# Designing a nanobody against a Streptomyces I36 protein

The target is a peptidase inhibitor family I36 protein from Streptomyces: ALVAAALGLVMLQDAPSAEAAQGYERCPIGHACFFSERDGQGEMCGWYDDEEDWQKGIIVCDWGRDSAPRSAVNNGYQGDPLDDVQYYRGAAYEEPLGCLQSNEARNLSPVAVRSLKWLPDC

The starting binder is a nanobody, numbered sequentially rather than by an antibody scheme: QVQLVESGGGLVQAGGSLRLSCAASGRPVSEYTTGWFRQAPGKERDIVAAIDRPGGFTYYADSVKGRFTISRDNAKNTVYLQMNSLKPEDTAVYYCNAERRSRSLDDDEDSWGQGTQVTVSS

Structure prediction before any mutation:
Amino acid sequence: ALVAAALGLVMLQDAPSAEAAQGYERCPIGHACFFSERDGQGEMCGWYDDEEDWQKGIIVCDWGRDSAPRSAVNNGYQGDPLDDVQYYRGAAYEEPLGCLQSNEARNLSPVAVRSLKWLPDC
Amino acid sequence: QVQLVESGGGLVQAGGSLRLSCAASGRPVSEYTTGWFRQAPGKERDIVAAIDRPGGFTYYADSVKGRFTISRDNAKNTVYLQMNSLKPEDTAVYYCNAERRSRSLDDDEDSWGQGTQVTVSS
């Protein structure tokens, strides 16, 4: 009973809720996206290419000025040579914070993010 | 390198509308993340709106959300900015920008048009 309950909880925790799946589905194919709330909820910023400063340049993440991202998804094309994405606390790829593998979605520690770069492997 | 020519600026009364065009030549505009920036006298050049290379993600500055719409016509190799409900604070020189910041490729490119004046009278 406890083993079955634990496996049931693991299965529920491993599978995204319907709300989380709908939140992450907002991220267009080929992009990495970051969300202002957990589980793909809230406002979204997304990038197809490398981004050296979330707050300057062409694609800007306005809410990221005042809020750390709380979840992210790598909806990049599986099998591209550069299909993992590393994200950084500083602009210009300074201070690496973490890396999302292809098709990975997860909740993040609430630390500011200012840049990201696509890599072949995390 | 892509060449960019803006048009469609002019003098308009508050509450009016204008459509800016950014005609690209030399390379397909779909190979670039493209956007509109504006610069009022004595101010820094600020992002207004942007559309990424695949067209899956757009960005709008808070000051123009709901009033401005960016679009791209790949067959005409042109990016547009539809500006509605114009206010005197929208007065600026508007610049079209096209850039490639592709995933760690050495083929980065950053091209600007010469700008088009928009003046909104009260």

All structures and binding effects here are computed, and only experiments could confirm them.

## CDR1 and neighboring CDR2

Problem 1. What follows from replacing T with N at position 33 in the binder's CDR1 and P with V at position 54 in CDR2?

Solution. Predicted affinity rises, and the pair becomes the baseline. Like their predecessors, N33 rests against target I58 and I59, and V54 against target Y48. Nearby, binder F57 trades target I59 for H31 and C33, while binder Y59 loses packing on target V60 and D62. A subtle reseating may explain the gain, but neither replacement can be credited alone.

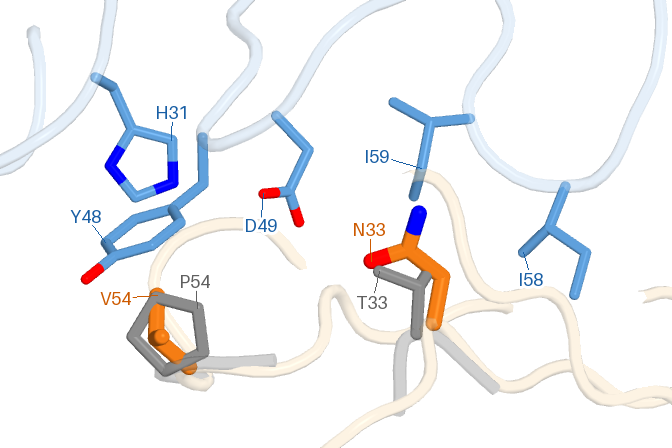
T to N at position 33 and P to V at position 54, near target H31, Y48, D49, I58 and I59, with old side chains gray, new ones orange and target residues blue. Dashes in these pictures mark polar contacts in a single prediction; a bond that most other predictions lack is treated as absent in the text.

Problem 2. What does G to S at position 35, in CDR1, do?

Solution. Predicted affinity falls sharply. The glycine only grazes target I58. Serine presses against it, but binder N97 loses its own contact with I58, suggesting that even a small side chain crowds this spot.

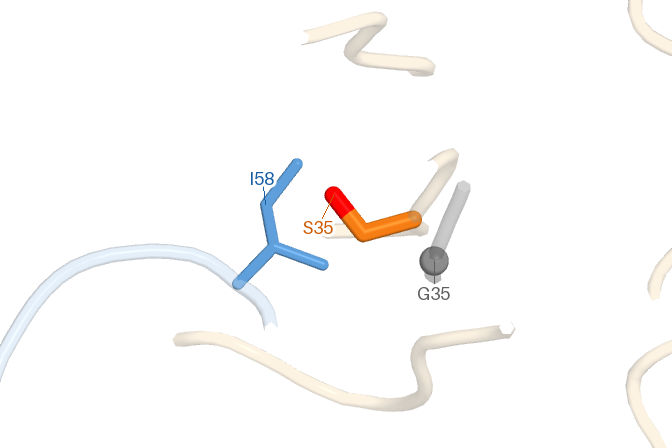
G to S at position 35, beside target I58.

Problem 3. How does G to E at position 35 fare?

Solution. This step brings a steep fall in predicted affinity, and the complex cannot be modelled reliably. Glutamate would put bulk and charge beside the hydrophobic target I58, where glycine probably leaves needed room. The baseline keeps G35.

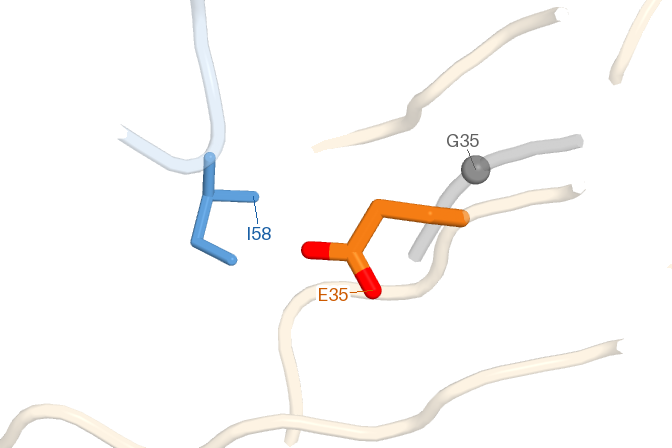
G to E at position 35, with target I58.

## The CDR3 loop

Problem 4. What is the effect of S to G at position 102, in CDR3?

Solution. Predicted affinity rises, so G102 joins the baseline. Where serine merely brushes target D49 and D50, glycine forms a backbone-to-backbone hydrogen bond with D50. Binder R101 gains packing on target D49 and a salt bridge with target E51, while binder E99 moves clear of that like-charged E51. Glycine's flexibility plausibly lets the loop settle along this acidic stretch.

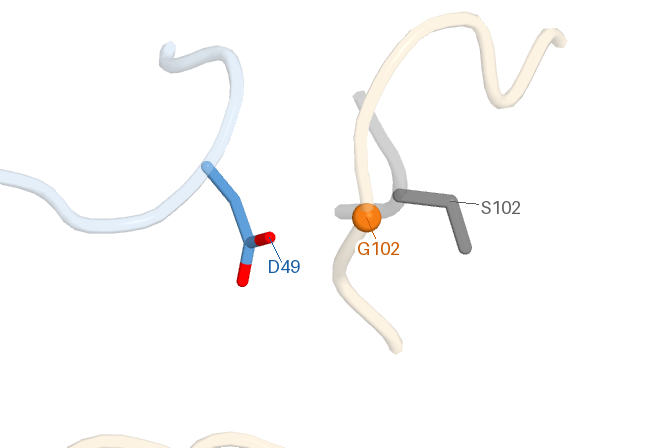
S to G at position 102, near target D49.

Problem 5. What happens with S to R at position 104 and L to W at position 105, both in CDR3?

Solution. Together they lower predicted affinity. R104 forms a salt bridge with target D80 but gives up serine's backbone hydrogen bond to target D50. Leucine's faint touch on D50 goes too, as W105 finds no lasting partner, and binder R101 loses target D49 and E51. The loop seems displaced, though either replacement could be responsible.

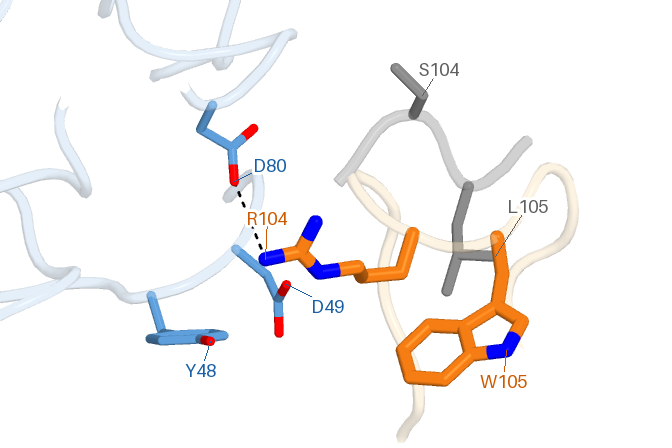
S to R at position 104 and L to W at position 105, near target Y48, D49 and D80, with the old binder laid onto the new pose.

## The CDR2 face and CDR3 side chains

Problem 6. What comes of A to F at position 50, in CDR2?

Solution. Predicted affinity falls a long way, and no trustworthy pose emerges. Binder A50 already lies against target I58, alongside framework residues F37 and I47. Phenylalanine suits a hydrophobic partner chemically, but its ring probably overfills the space.

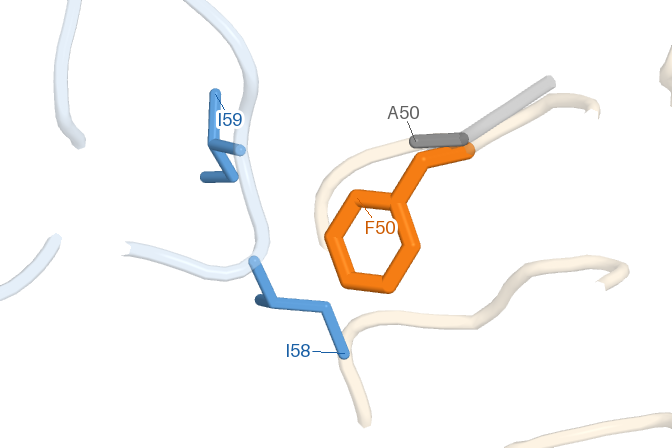
A to F at position 50, with target I58 and I59.

Problem 7. How does the design respond to F to I at position 57 in CDR2, combined with R to K at position 103 in CDR3?

Solution. Predicted affinity holds about level, and the baseline stands. Binder I57 keeps target P28, H31 and G46 but loses phenylalanine's reach to C33, M44 and C45. K103 still lies against target L82 and W118, without arginine's salt bridge to D80 or its hydrogen bonds to the backbone of G30, Y48 and L82. These losses leave the even outcome unexplained, although both replacements preserve the general chemistry of their positions.

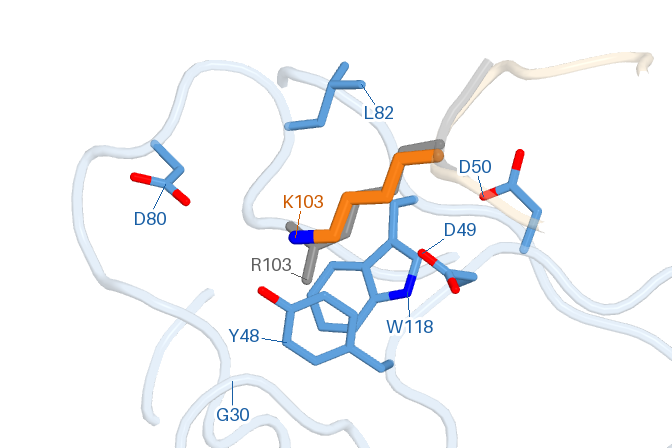
R to K at position 103, among target G30, Y48, D49, D50, D80, L82 and W118.

Problem 8. What does D to R at position 52, in CDR2, bring?

Solution. The fall in predicted affinity is large, and the binder's placement becomes uncertain. Binder D52 hydrogen-bonds to target H31 and sits against target I59. Arginine reverses the charge and is much longer, so it likely cannot fill that compact polar role.

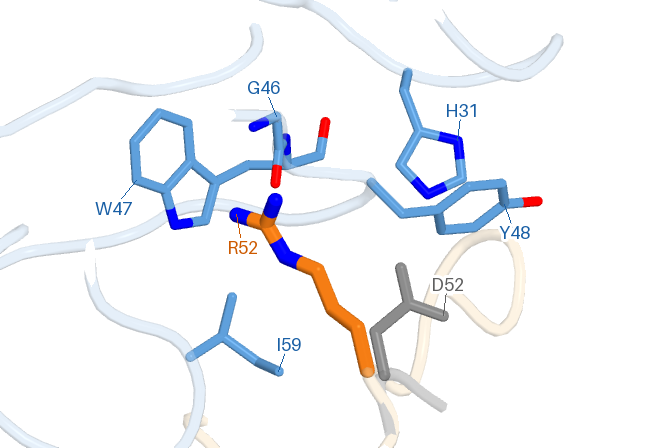
D to R at position 52, near target H31, G46, W47, Y48 and I59, with the variant laid onto the earlier pose.

Problem 9. What about S to L at position 104, in CDR3?

Solution. Predicted affinity falls. Leucine finds a hydrophobic partner in target L82, but the backbone hydrogen bonds from binder positions 102 and 104 to target D50 disappear. The new packing apparently cannot repay that loss.

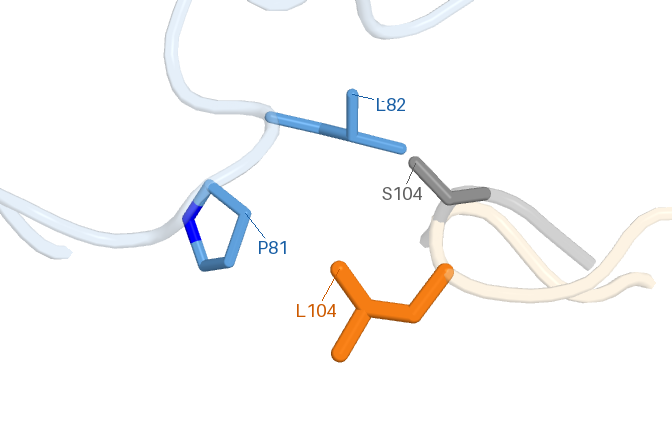
S to L at position 104, near target P81 and L82, with the old binder laid onto the new pose.

Problem 10. Where does S to K at position 104 lead?

Solution. It leads to a sharp fall in predicted affinity. Lysine pairs with target D80, while the same backbone bonds to target D50 vanish and binder R101 loses target D49 and E51. Each larger residue tried here reaches a new partner at the expense of D50, suggesting that serine best preserves the loop's seating.

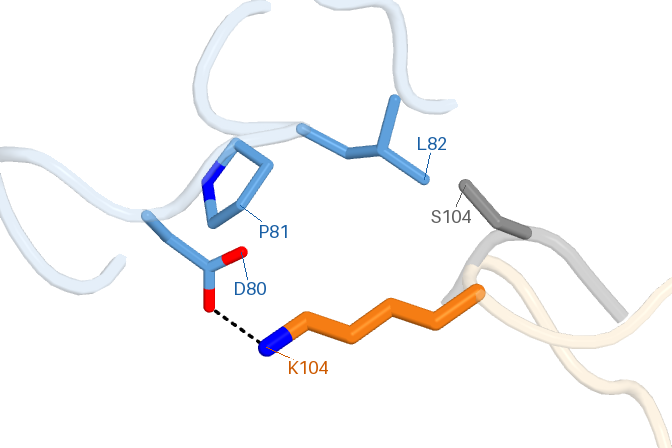
S to K at position 104, near target D80, P81 and L82, with the old binder laid onto the new pose.

## The CDR2 turn

Problem 11. What results from I to W at position 51 together with R to Y at position 53, both in CDR2?

Solution. Predicted affinity falls heavily, with no dependable pose. In the baseline, binder I51 hardly meets target I59, whereas R53 lies against target Y48 and forms a salt bridge with D49. Tyrosine cannot supply that charge, and tryptophan may distort the loop, but their effects cannot be separated.

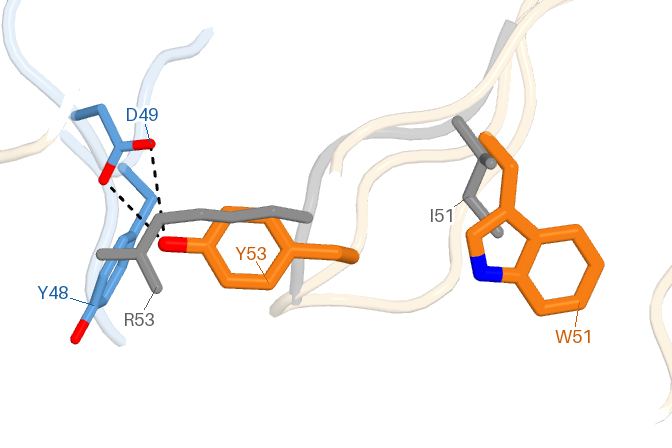
I to W at position 51 and R to Y at position 53, with target Y48 and D49.

Problem 12. How does G to H at position 56, in CDR2, turn out?

Solution. Predicted affinity falls steeply. Histidine packs against target P28 and H31, which glycine only skims. However, binder D52 loses its hydrogen bond to H31, binder R53 its packing on target D49, and binder F57 its contact with target C33. The added ring seems to unseat its neighbors.

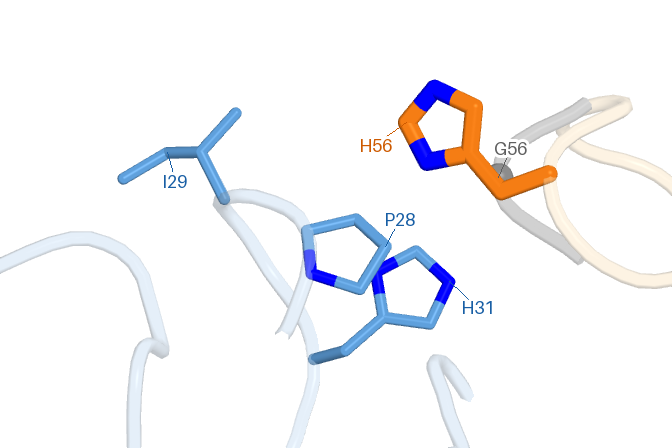
G to H at position 56, beside target P28, I29 and H31.

## Position 103 in CDR3

Problem 13. What does R to F at position 103 do?

Solution. It causes a large fall in predicted affinity. Arginine engages target D80, L82, W118 and nearby backbone, while phenylalanine holds no stable contact. Binder G102 also loses its bond to target D50. Hydrophobic bulk alone appears insufficient in this partly polar site.

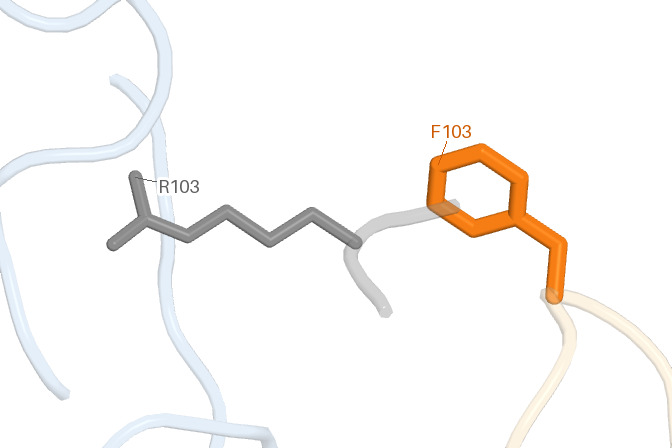
R to F at position 103, with the old binder laid onto the new pose and no target residue close enough to draw.

Problem 14. And what of R to S at position 103?

Solution. Again predicted affinity falls sharply. Serine keeps none of arginine's partners, probably because it is short and uncharged. Binder G102 and S104 both release target D50, which suggests that position 103 anchors the surrounding loop.

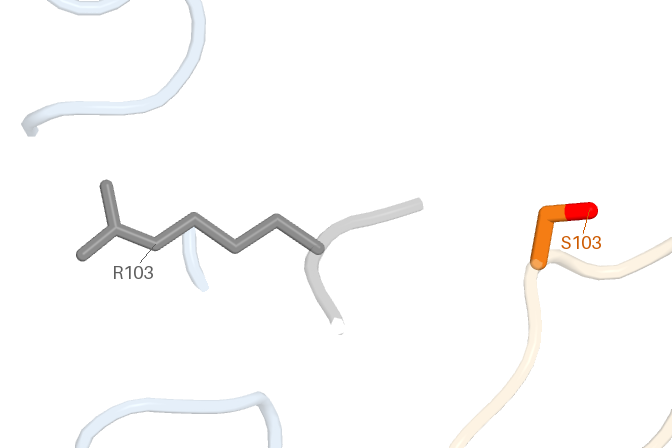
R to S at position 103, with the old binder laid onto the new pose and no target residue near enough to show.

## Across CDR2 and CDR3

Problem 15. What is the effect of Y to E at position 59, in CDR2?

Solution. Predicted affinity rises, and E59 is carried into the baseline. The tyrosine has no persistent target contact by this step, and glutamate only brushes target V60. The contacts do not explain the gain.

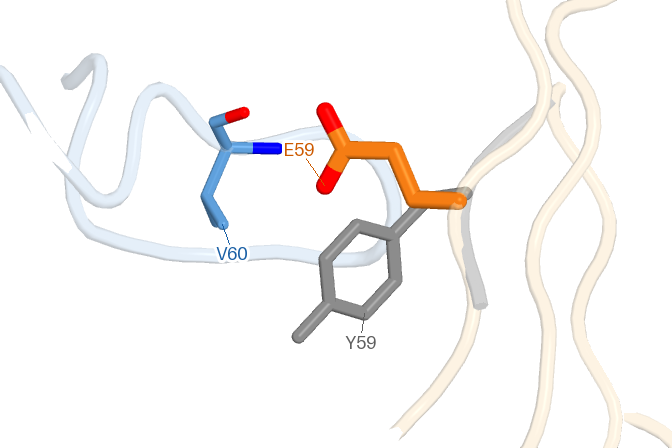
Y to E at position 59, near target V60.

Problem 16. What follows from V to L at position 54, in CDR2?

Solution. Predicted affinity falls markedly. Leucine keeps valine's contact with target Y48 and adds target H31, while binder R101 loses its packing on target D49. The longer side chain may shift the binder, though these modest changes hardly account for so large an effect.

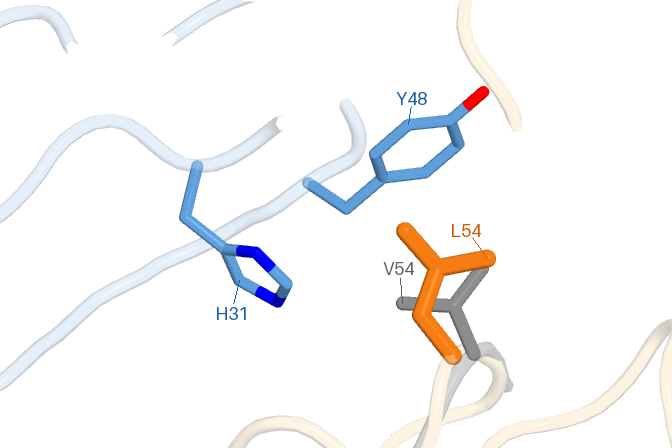
V to L at position 54, with target H31 and Y48.

Problem 17. How does G to E at position 102, in CDR3, compare with the baseline?

Solution. Predicted affinity falls. Glutamate only grazes target D49 and D50. The backbone bond with D50 passes from binder position 102 to R101, which loses its salt bridge with target E51. Like serine, glutamate probably restricts the loop, and it also brings negative charge to an acidic patch.

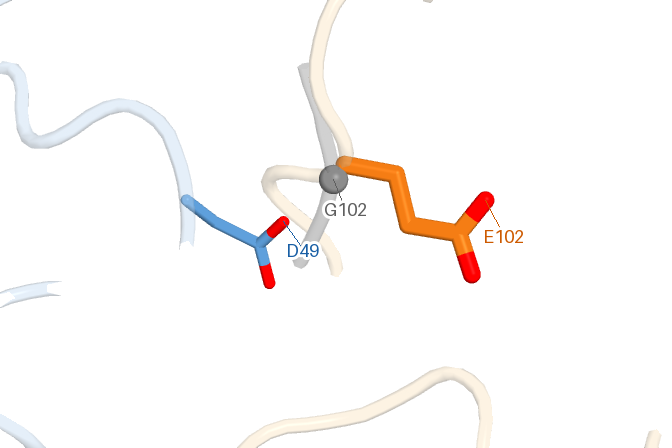
G to E at position 102, near target D49.

Problem 18. What happens with R to Q at position 103, in CDR3?

Solution. Predicted affinity falls far below the baseline. Glutamine loses arginine's salt bridge and hydrogen bonds, making only glancing contact with target D50, L82 and K117. Binder R101 gains a salt bridge with target E52, but binder G102 releases target D50. Since only the variant containing lysine holds level, length and positive charge both seem to matter here.

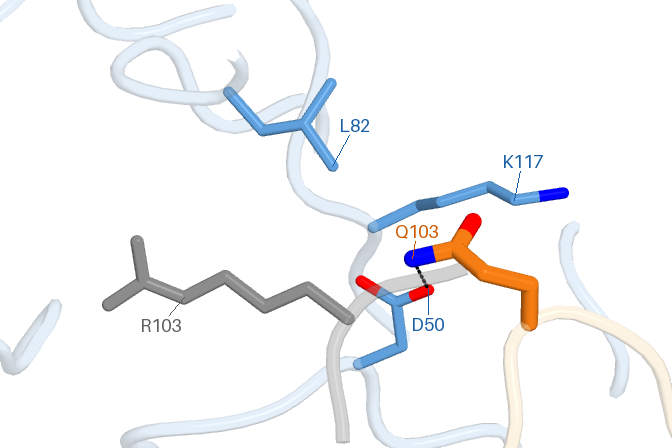
R to Q at position 103, near target D50, L82 and K117, with the old binder laid onto the new pose.

## The whole interface

The best design comes from step 15 and carries T to N at position 33, P to V at position 54, Y to E at position 59 and S to G at position 102. Its predicted affinity is far above that of the start, and its interface is modelled with confidence.

Its sequence is: QVQLVESGGGLVQAGGSLRLSCAASGRPVSEYNTGWFRQAPGKERDIVAAIDRVGGFTEYADSVKGRFTISRDNAKNTVYLQMNSLKPEDTAVYYCNAERRGRSLDDDEDSWGQGTQVTVSS

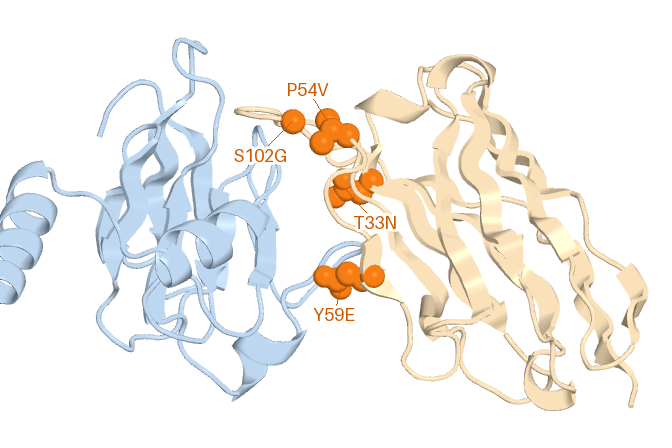
The final complex, with the target pale blue, the binder pale orange and side chains that differ from the start as orange spheres.

Around target I58, the predictions favor close packing by binder N33, F37, I47, A50, N97 and E99, with positions 35 and 50 kept small. In CDR2, they favor D52 for its hydrogen bond to target H31, R53 opposite target D49, compact V54 against target Y48, and glycine at 56. Position 57 suits a hydrophobic side chain over target P28, H31 and G46, and peripheral position 59 does better with glutamate than tyrosine.

In CDR3, they favor R101 facing target D49 and E51, with G102 and S104 letting the backbone bond to target D50. Position 103 calls for a long, positive side chain against target L82 and W118, with arginine also reaching D80. They disfavor neutral residues at 103, charge reversal at 52, added bulk at 35, 50, 54 or 56, and new contacts at 104 that cost the loop its hold on target D50.